# Changing a nanobody against an AraC family transcriptional regulator

Our target is an AraC family transcriptional regulator from Betaproteobacteria, possibly a single domain of it: MTLYSTFEAFKAAAEEEGFDEVLVREWGPLHETAEHEHPFDVRAQMVSGDFWLTLNGQTQHLKPGDTFRVPRHTRHSEKYGPAGATFWAARAN

Our starting nanobody, numbered sequentially along the chain: QVQLVESGGGSVQAGGSLRLSCAASGSTSSISVVGWFRQAPGKEREGVAALNVRSGYKYYANSVKGRFTVSLDNAKNTVYLQMNSLKPEDTALYYCAAYAYYYDDDYDFYFESYWGQGTQVTVSA

Structure prediction before any mutation:
Amino acid sequence: MTLYSTFEAFKAAAEEEGFDEVLVREWGPLHETAEHEHPFDVRAQMVSGDFWLTLNGQTQHLKPGDTFRVPRHTRHSEKYGPAGATFWAARAN
Amino acid sequence: QVQLVESGGGSVQAGGSLRLSCAASGSTSSISVVGWFRQAPGKEREGVAALNVRSGYKYYANSVKGRFTVSLDNAKNTVYLQMNSLKPEDTALYYCAAYAYYYDDDYDFYFESYWGQGTQVTVSA
Repeated sequence: MTLYSTFEAFKAAAEEEGFDEVLVREWGPLHETAEHEHPFDVRAQMVSGDFWLTLNGQTQHLKPGDTFRVPRHTRHSEKYGPAGATFWAARAN
Repeated sequence: QVQLVESGGGSVQAGGSLRLSCAASGSTSSISVVGWFRQAPGKEREGVAALNVRSGYKYYANSVKGRFTVSLDNAKNTVYLQMNSLKPEDTALYYCAAYAYYYDDDYDFYFESYWGQGTQVTVSA
């Protein structure tokens, strides 16, 4: 498991692995999403806050330094903690 | 645009109670979360309580659990913070904040936060 200390390092590594869109994503306190999906793969690293990802009927609690993946066309839902969350996301379109 | 107005602050002796109000006006239909924060002199601002107005989920900081209760009056677009068993350590400027999420398409969205000016709470020993 490789953790990056800067967005630039995360982005460079993701692009080398074939991800073509790399973003900083920020979420406010206690935000919840409905179940949804997207047509791209996501690989991400948590930077701050708390995030609960529900995917395939299982919920992961993700904290700073944790990584996660959401494959394309996978139904998932999201809940964010009282301080919100920030993660770096790499997308493969 | 959302405007938030706090009220209900004041001075009280330890063990007393106060009820803060956060009245929201403007384009409030996108608000999904309202939170209460406080900042004491010389300290960082901290989250105290919050309410997800869609799910009803409530959050409380450990320092206030069992003493503070957050609630919503939908008819008045107002969120309340009932503060019981107040301690000198609760002395702070209390703010409400509202979080609105906007969707541009299926995969992209952003959020905005709106803040009131704050209401002072002072608890005497």

Every structure and every effect on binding here comes from computation, not experiment.

## Y to M at position 57

Once we change Y to M at position 57, in CDR2, binding is expected to stay about level with the starting design. Neither version can be placed reliably on the target, so we have no contacts to interpret. The start remains the current lead.

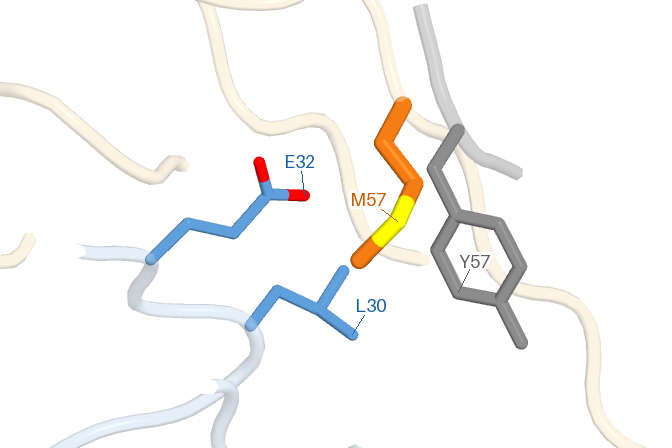
Y to M at position 57, with the old side chain in gray, the new one in orange, and target residues L30 and E32 in blue. These views use one predicted model apiece and draw its polar contacts as dashes; the description keeps to bonds found in a majority of the models.

## Y to K at position 110

The mutant with Y to K at position 110, in CDR3, is predicted to roughly match the current lead. How it sits on the target is still uncertain, and we set it aside.

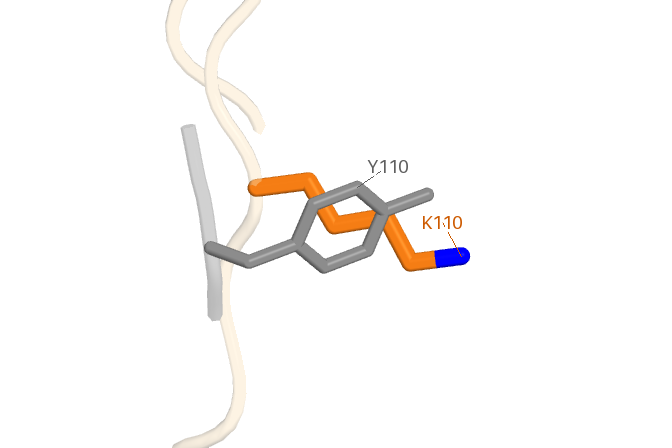
Y to K at position 110, with no target residue near enough to draw.

## Y to R at position 103

With Y to R at position 103, in CDR3, predicted affinity moves upward. The arginine forms no lasting contact with the target, so its contacts don't explain the gain. This mutant becomes the current lead.

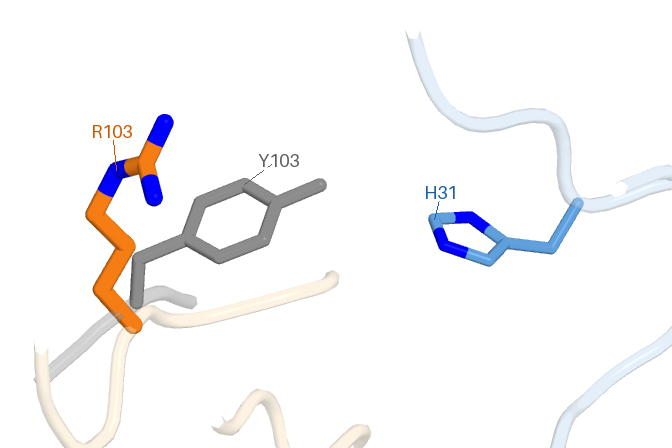
Y to R at position 103, with target H31.

## F to Q at position 111

Once we change F to Q at position 111, in CDR3, binding is expected to increase. The phenylalanine lies against target E26, W27 and G28. Glutamine still rests on W27, but also hydrogen-bonds to the backbone of E26 and G28. An amide plausibly suits this spot, where a target strand runs into a loop and offers polar backbone groups.

The contacts also shift from CDR2 toward CDR3. Binder Y99 and Y101 gain packing against target G28, and Y101 bonds to the target backbone at P29, while binder N52, S55 and Y59 lose contacts with target L30 or E32. We keep the glutamine.

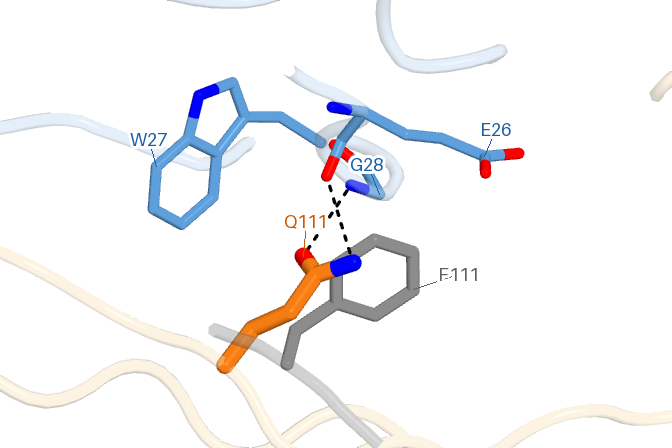
F to Q at position 111, with target E26, W27 and G28.

## Y to F at position 101

The mutant with Y to F at position 101, in CDR3, is predicted to underperform the current lead. Tyrosine hydrogen-bonds to the backbone of target G28 and P29. Phenylalanine, lacking the hydroxyl, lies against target W27 and H31 but makes neither bond, and binder Q111 loses its bond to target E26.

New contacts elsewhere, with target L30 and R91, apparently don't compensate. The hydroxyl seems to matter, and tyrosine stays.

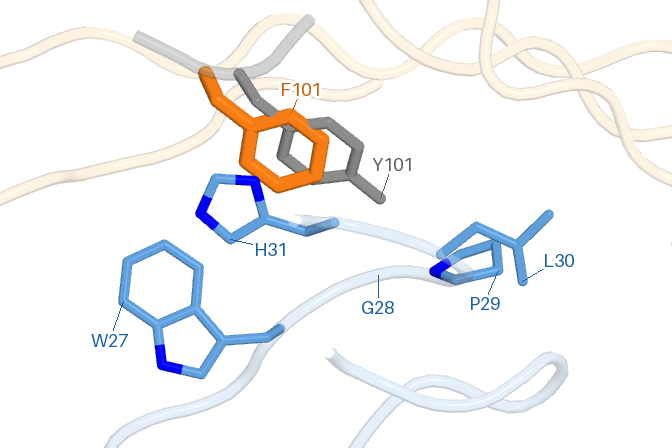
Y to F at position 101, with target W27 through H31.

## N to R at position 52

With N to R at position 52, in CDR2, predicted affinity hardly moves. Asparagine only grazes target L30, whereas arginine leans on it and forms a salt bridge with target E32. These contacts look attractive, yet they bring no clear gain here, and the current lead is unchanged.

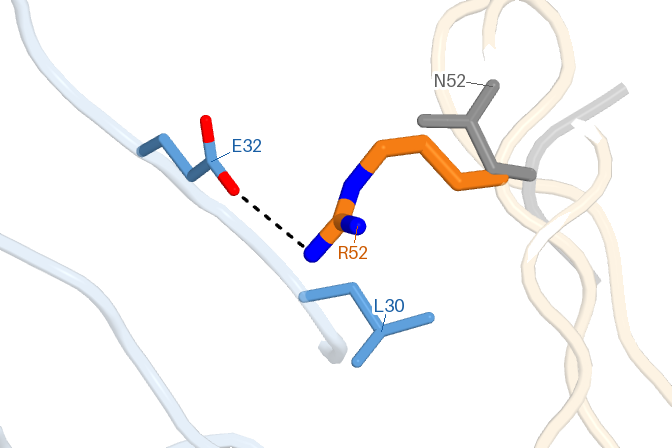
N to R at position 52, with target L30 and E32.

## N to R at position 52, Y to R at 57, F to Y at 109, Y to K at 110

Once we combine N to R at position 52, Y to R at 57, F to Y at 109 and Y to K at 110, binding is expected to increase.

In CDR2, both arginines form salt bridges with target E32. Binder R52 also packs against target L30 and bonds to its backbone, while position 57 gives up its L30 contact.

In CDR3, Y109 keeps the old ring's packing against target W27, T33 and H36, adds H31, and hydrogen-bonds to the backbone of A34. Binder K110 sits near target R25, a potentially repulsive pairing. Elsewhere, binder D108 gains a salt bridge with target R91, and binder Y101 meets target W27. We carry all four changes forward, though we can't credit any one alone.

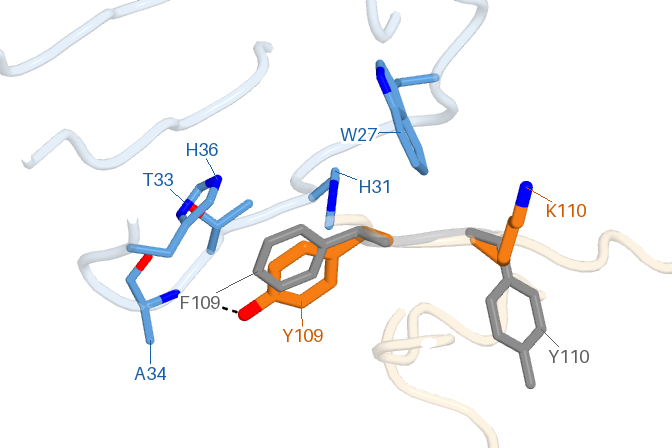
F to Y at position 109 and Y to K at 110, with target W27, H31, T33, A34 and H36.

## V to I at position 33, R to Y at 52, Y to F at 107, Y to W at 109

The mutant with V to I at position 33, R to Y at 52, Y to F at 107 and Y to W at 109 is predicted to fall far short of the current lead.

In CDR1, I33 keeps target L30 but loses P29. In CDR2, Y52 has no charge to pair with target E32. In CDR3, F107 adds target F40 to its contacts with H38 and P39, but the bulkier W109 loses target H36 and the bond to A34. Any of these changes could contribute, and we keep none.

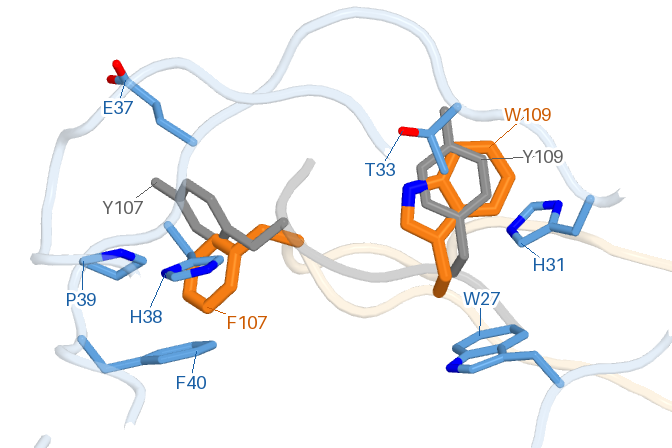
Y to W at position 109 and Y to F at 107, with target W27, H31, T33 and E37 through F40.

## D to R at position 108

With D to R at position 108, in CDR3, predicted affinity moves downward. Aspartate forms salt bridges with two target arginines, R25 and R91. The new arginine finds target E21, but gives up both bridges and brings positive charge close to R91. That probably explains the drop, and aspartate stays.

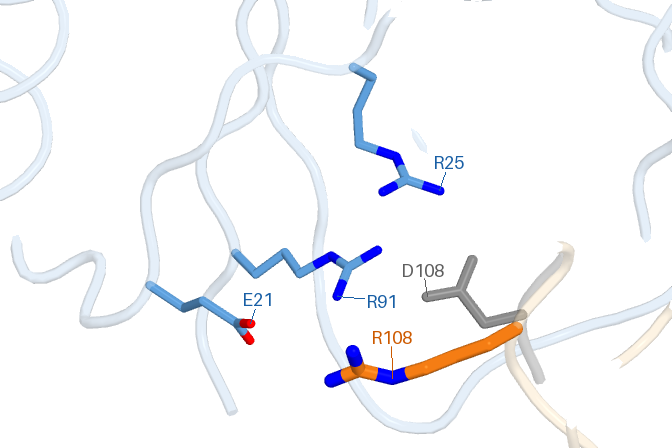
D to R at position 108, with target E21, R25 and R91.

## R to K at position 54

Once we change R to K at position 54, in CDR2, binding is expected to stay about level. The charge is conserved, and neither side chain consistently reaches the target. We keep arginine.

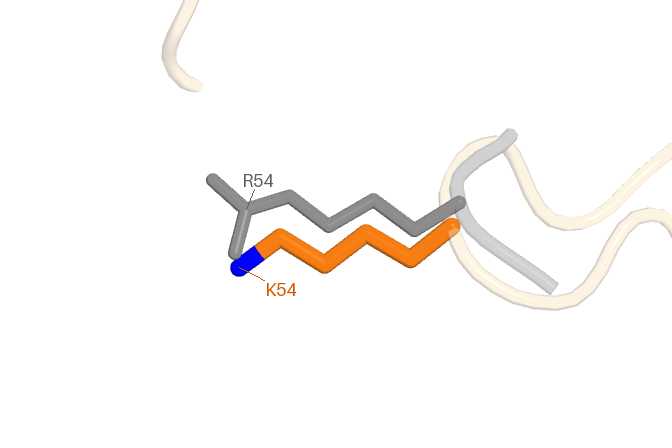
R to K at position 54, with no target residue close enough to show.

## Q to L at position 111

The mutant with Q to L at position 111 is predicted to underperform the current lead by a wide margin. Leucine still touches target W27, but its nonpolar side chain cannot bond to the backbone of E26 and G28. Binder Y101 also loses its packing against target G28 and its bond to P29, and binder Y109 loses target H31. Glutamine may therefore help seat its CDR3 neighbors, and it stays.

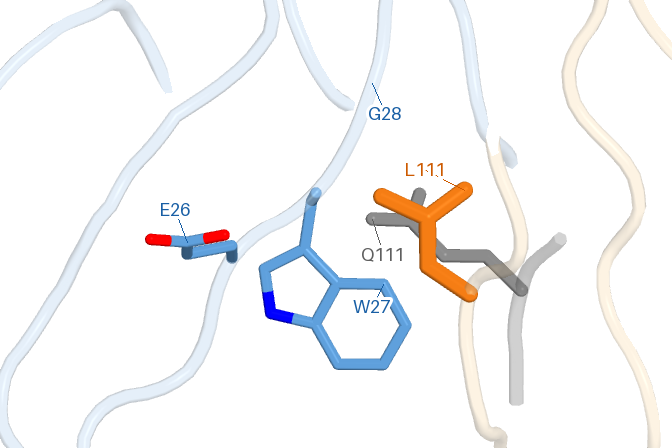
Q to L at position 111, with target E26, W27 and G28.

## K to G at position 58

With K to G at position 58, in CDR2, predicted affinity moves sharply upward. Neither residue holds a contact with the target, so the effect looks indirect. Binder A50 now packs against target P29 and P82. Meanwhile, target E32 loses its packing with binder R52 and its salt bridge with binder R57, and binder Y109 loses a backbone hydrogen bond to target R25.

Glycine's flexibility may let CDR2 settle differently, but the contacts don't explain so large a gain. This mutant becomes the current lead.

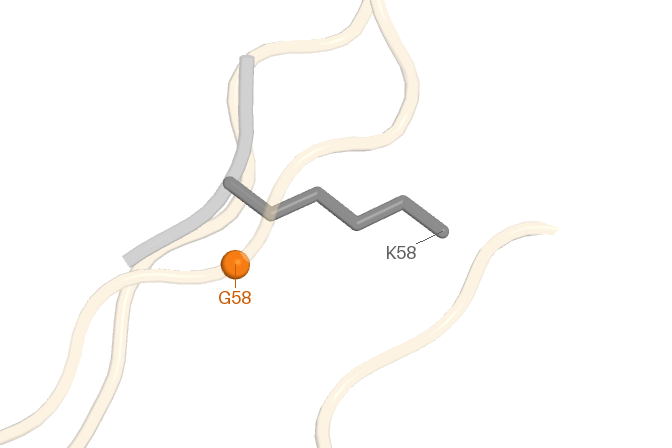
K to G at position 58, with no target residue near enough to draw.

## R to D at position 57

Once we change R to D at position 57, binding is expected to stay about level. In the current lead this arginine no longer engages the target, and aspartate doesn't either, which probably explains why reversing the charge matters so little. Arginine stays.

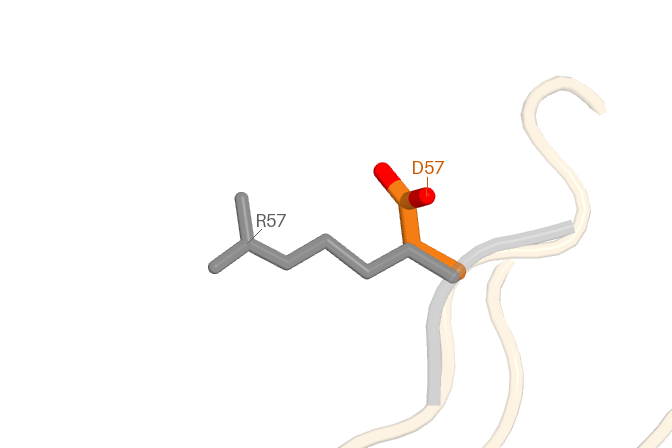
R to D at position 57, with no target residue close enough to show.

## R to N at position 52

The mutant with R to N at position 52, restoring the starting residue, is predicted to underperform the current lead. Asparagine keeps the bond to the backbone of target L30, but loses the packing there and the salt bridge with E32. Binder S55 and R57 pick up contacts with those two residues, yet binder V33, F37 and A50 all come away from target P29.

Recall that asparagine and arginine come out about even in the earlier background, so arginine's value seems to depend on its surroundings. We keep it.

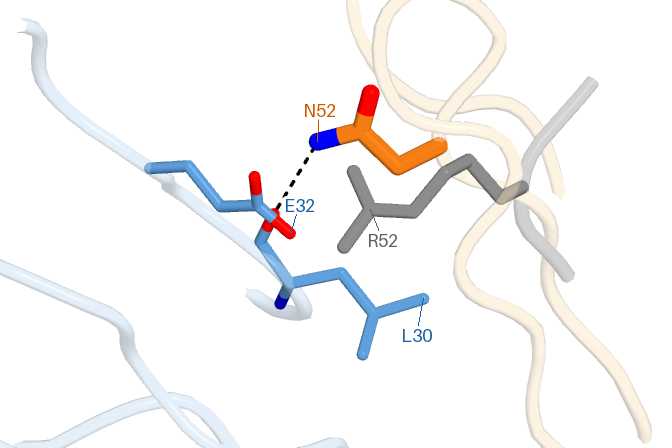
R to N at position 52, with target L30 and E32.

## Q to S at position 111

With Q to S at position 111, predicted affinity moves downward. Serine is polar, but it loses both the backbone bonds to target E26 and G28 and the packing against W27. It is probably too short, and glutamine stays.

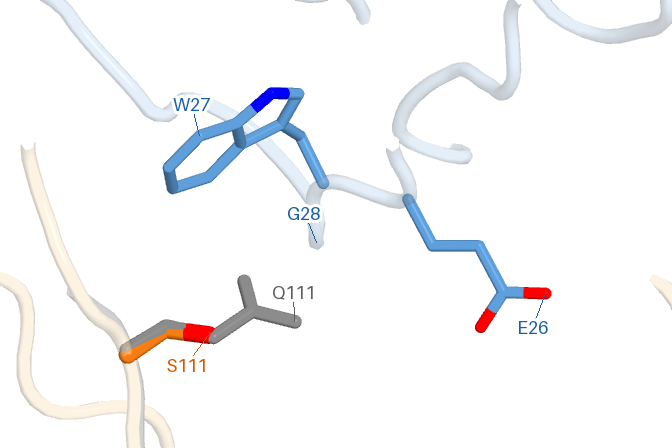
Q to S at position 111, with target E26, W27 and G28.

## Y to S at position 101

Once we change Y to S at position 101, binding is expected to decrease. Serine hydrogen-bonds to target H31, but gives up the ring's packing against W27, G28 and H31 and the backbone bonds to G28 and P29. Binder Y109 regains target H36, while binder Q111 loses its bond to target E26. This position appears to need both ring and hydroxyl, so we keep tyrosine.

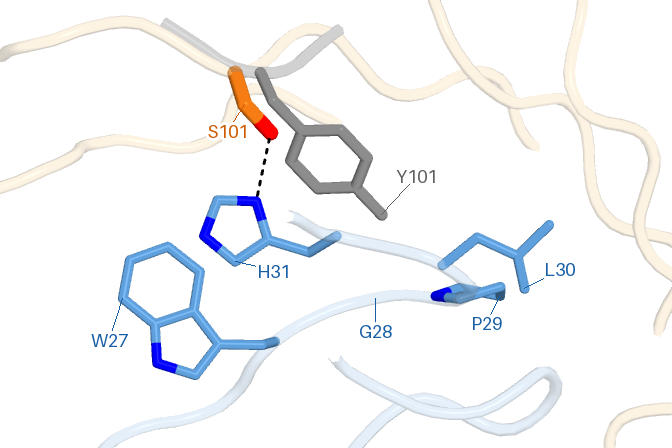
Y to S at position 101, with target W27 through H31.

## K to Y at position 110

The mutant with K to Y at position 110 is predicted to roughly match the current lead. Both residues only brush target W27, which suggests that the lysine contributes little. The current lead stands.

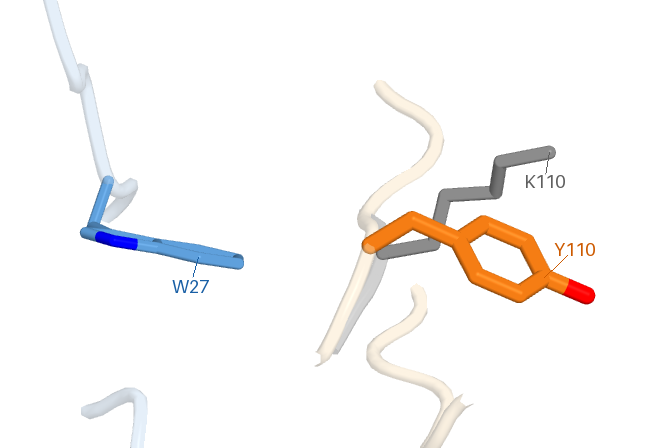
K to Y at position 110, with target W27.

## The final design and what the predictions favor

The best design overall is the mutant that introduces G58. It also carries R52, R57, R103, Y109, K110 and Q111, and is predicted to bind far better than the start, with a confidently modelled interface.

Here is its sequence: QVQLVESGGGSVQAGGSLRLSCAASGSTSSISVVGWFRQAPGKEREGVAALRVRSGRGYYANSVKGRFTVSLDNAKNTVYLQMNSLKPEDTALYYCAAYAYYRDDDYDYKQESYWGQGTQVTVSA

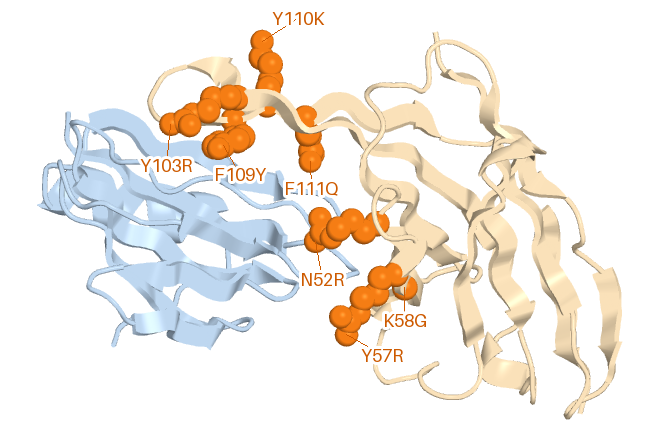
The final complex, with the target in pale blue, the binder in pale orange, and side chains that differ from the start as orange spheres.

The predictions favor a binder that grips the target's strand and loop from R25 to F40, combining packing with hydrogen bonds to the target backbone. In CDR3, that means glutamine's long polar side chain at 111, tyrosine at 101, and an acid at 108 facing target R25 and R91. Binder Y99, Y107 and Y109 add aromatic packing, though none is tested alone.

Around target P29 and L30, the modelled packing comes from binder V33, F37, A50 and Y59. In this setting, the predictions favor arginine at 52, reaching target E32, and glycine at 58. Arginine at 103 is also favored, without a clear contact to explain it, while positions 54, 57 and 110 tolerate the single changes tried.

The predictions argue against a nonpolar or short side chain at 111, losing the ring or hydroxyl at 101, positive charge at 108, and the combination of I33, Y52, F107 and W109.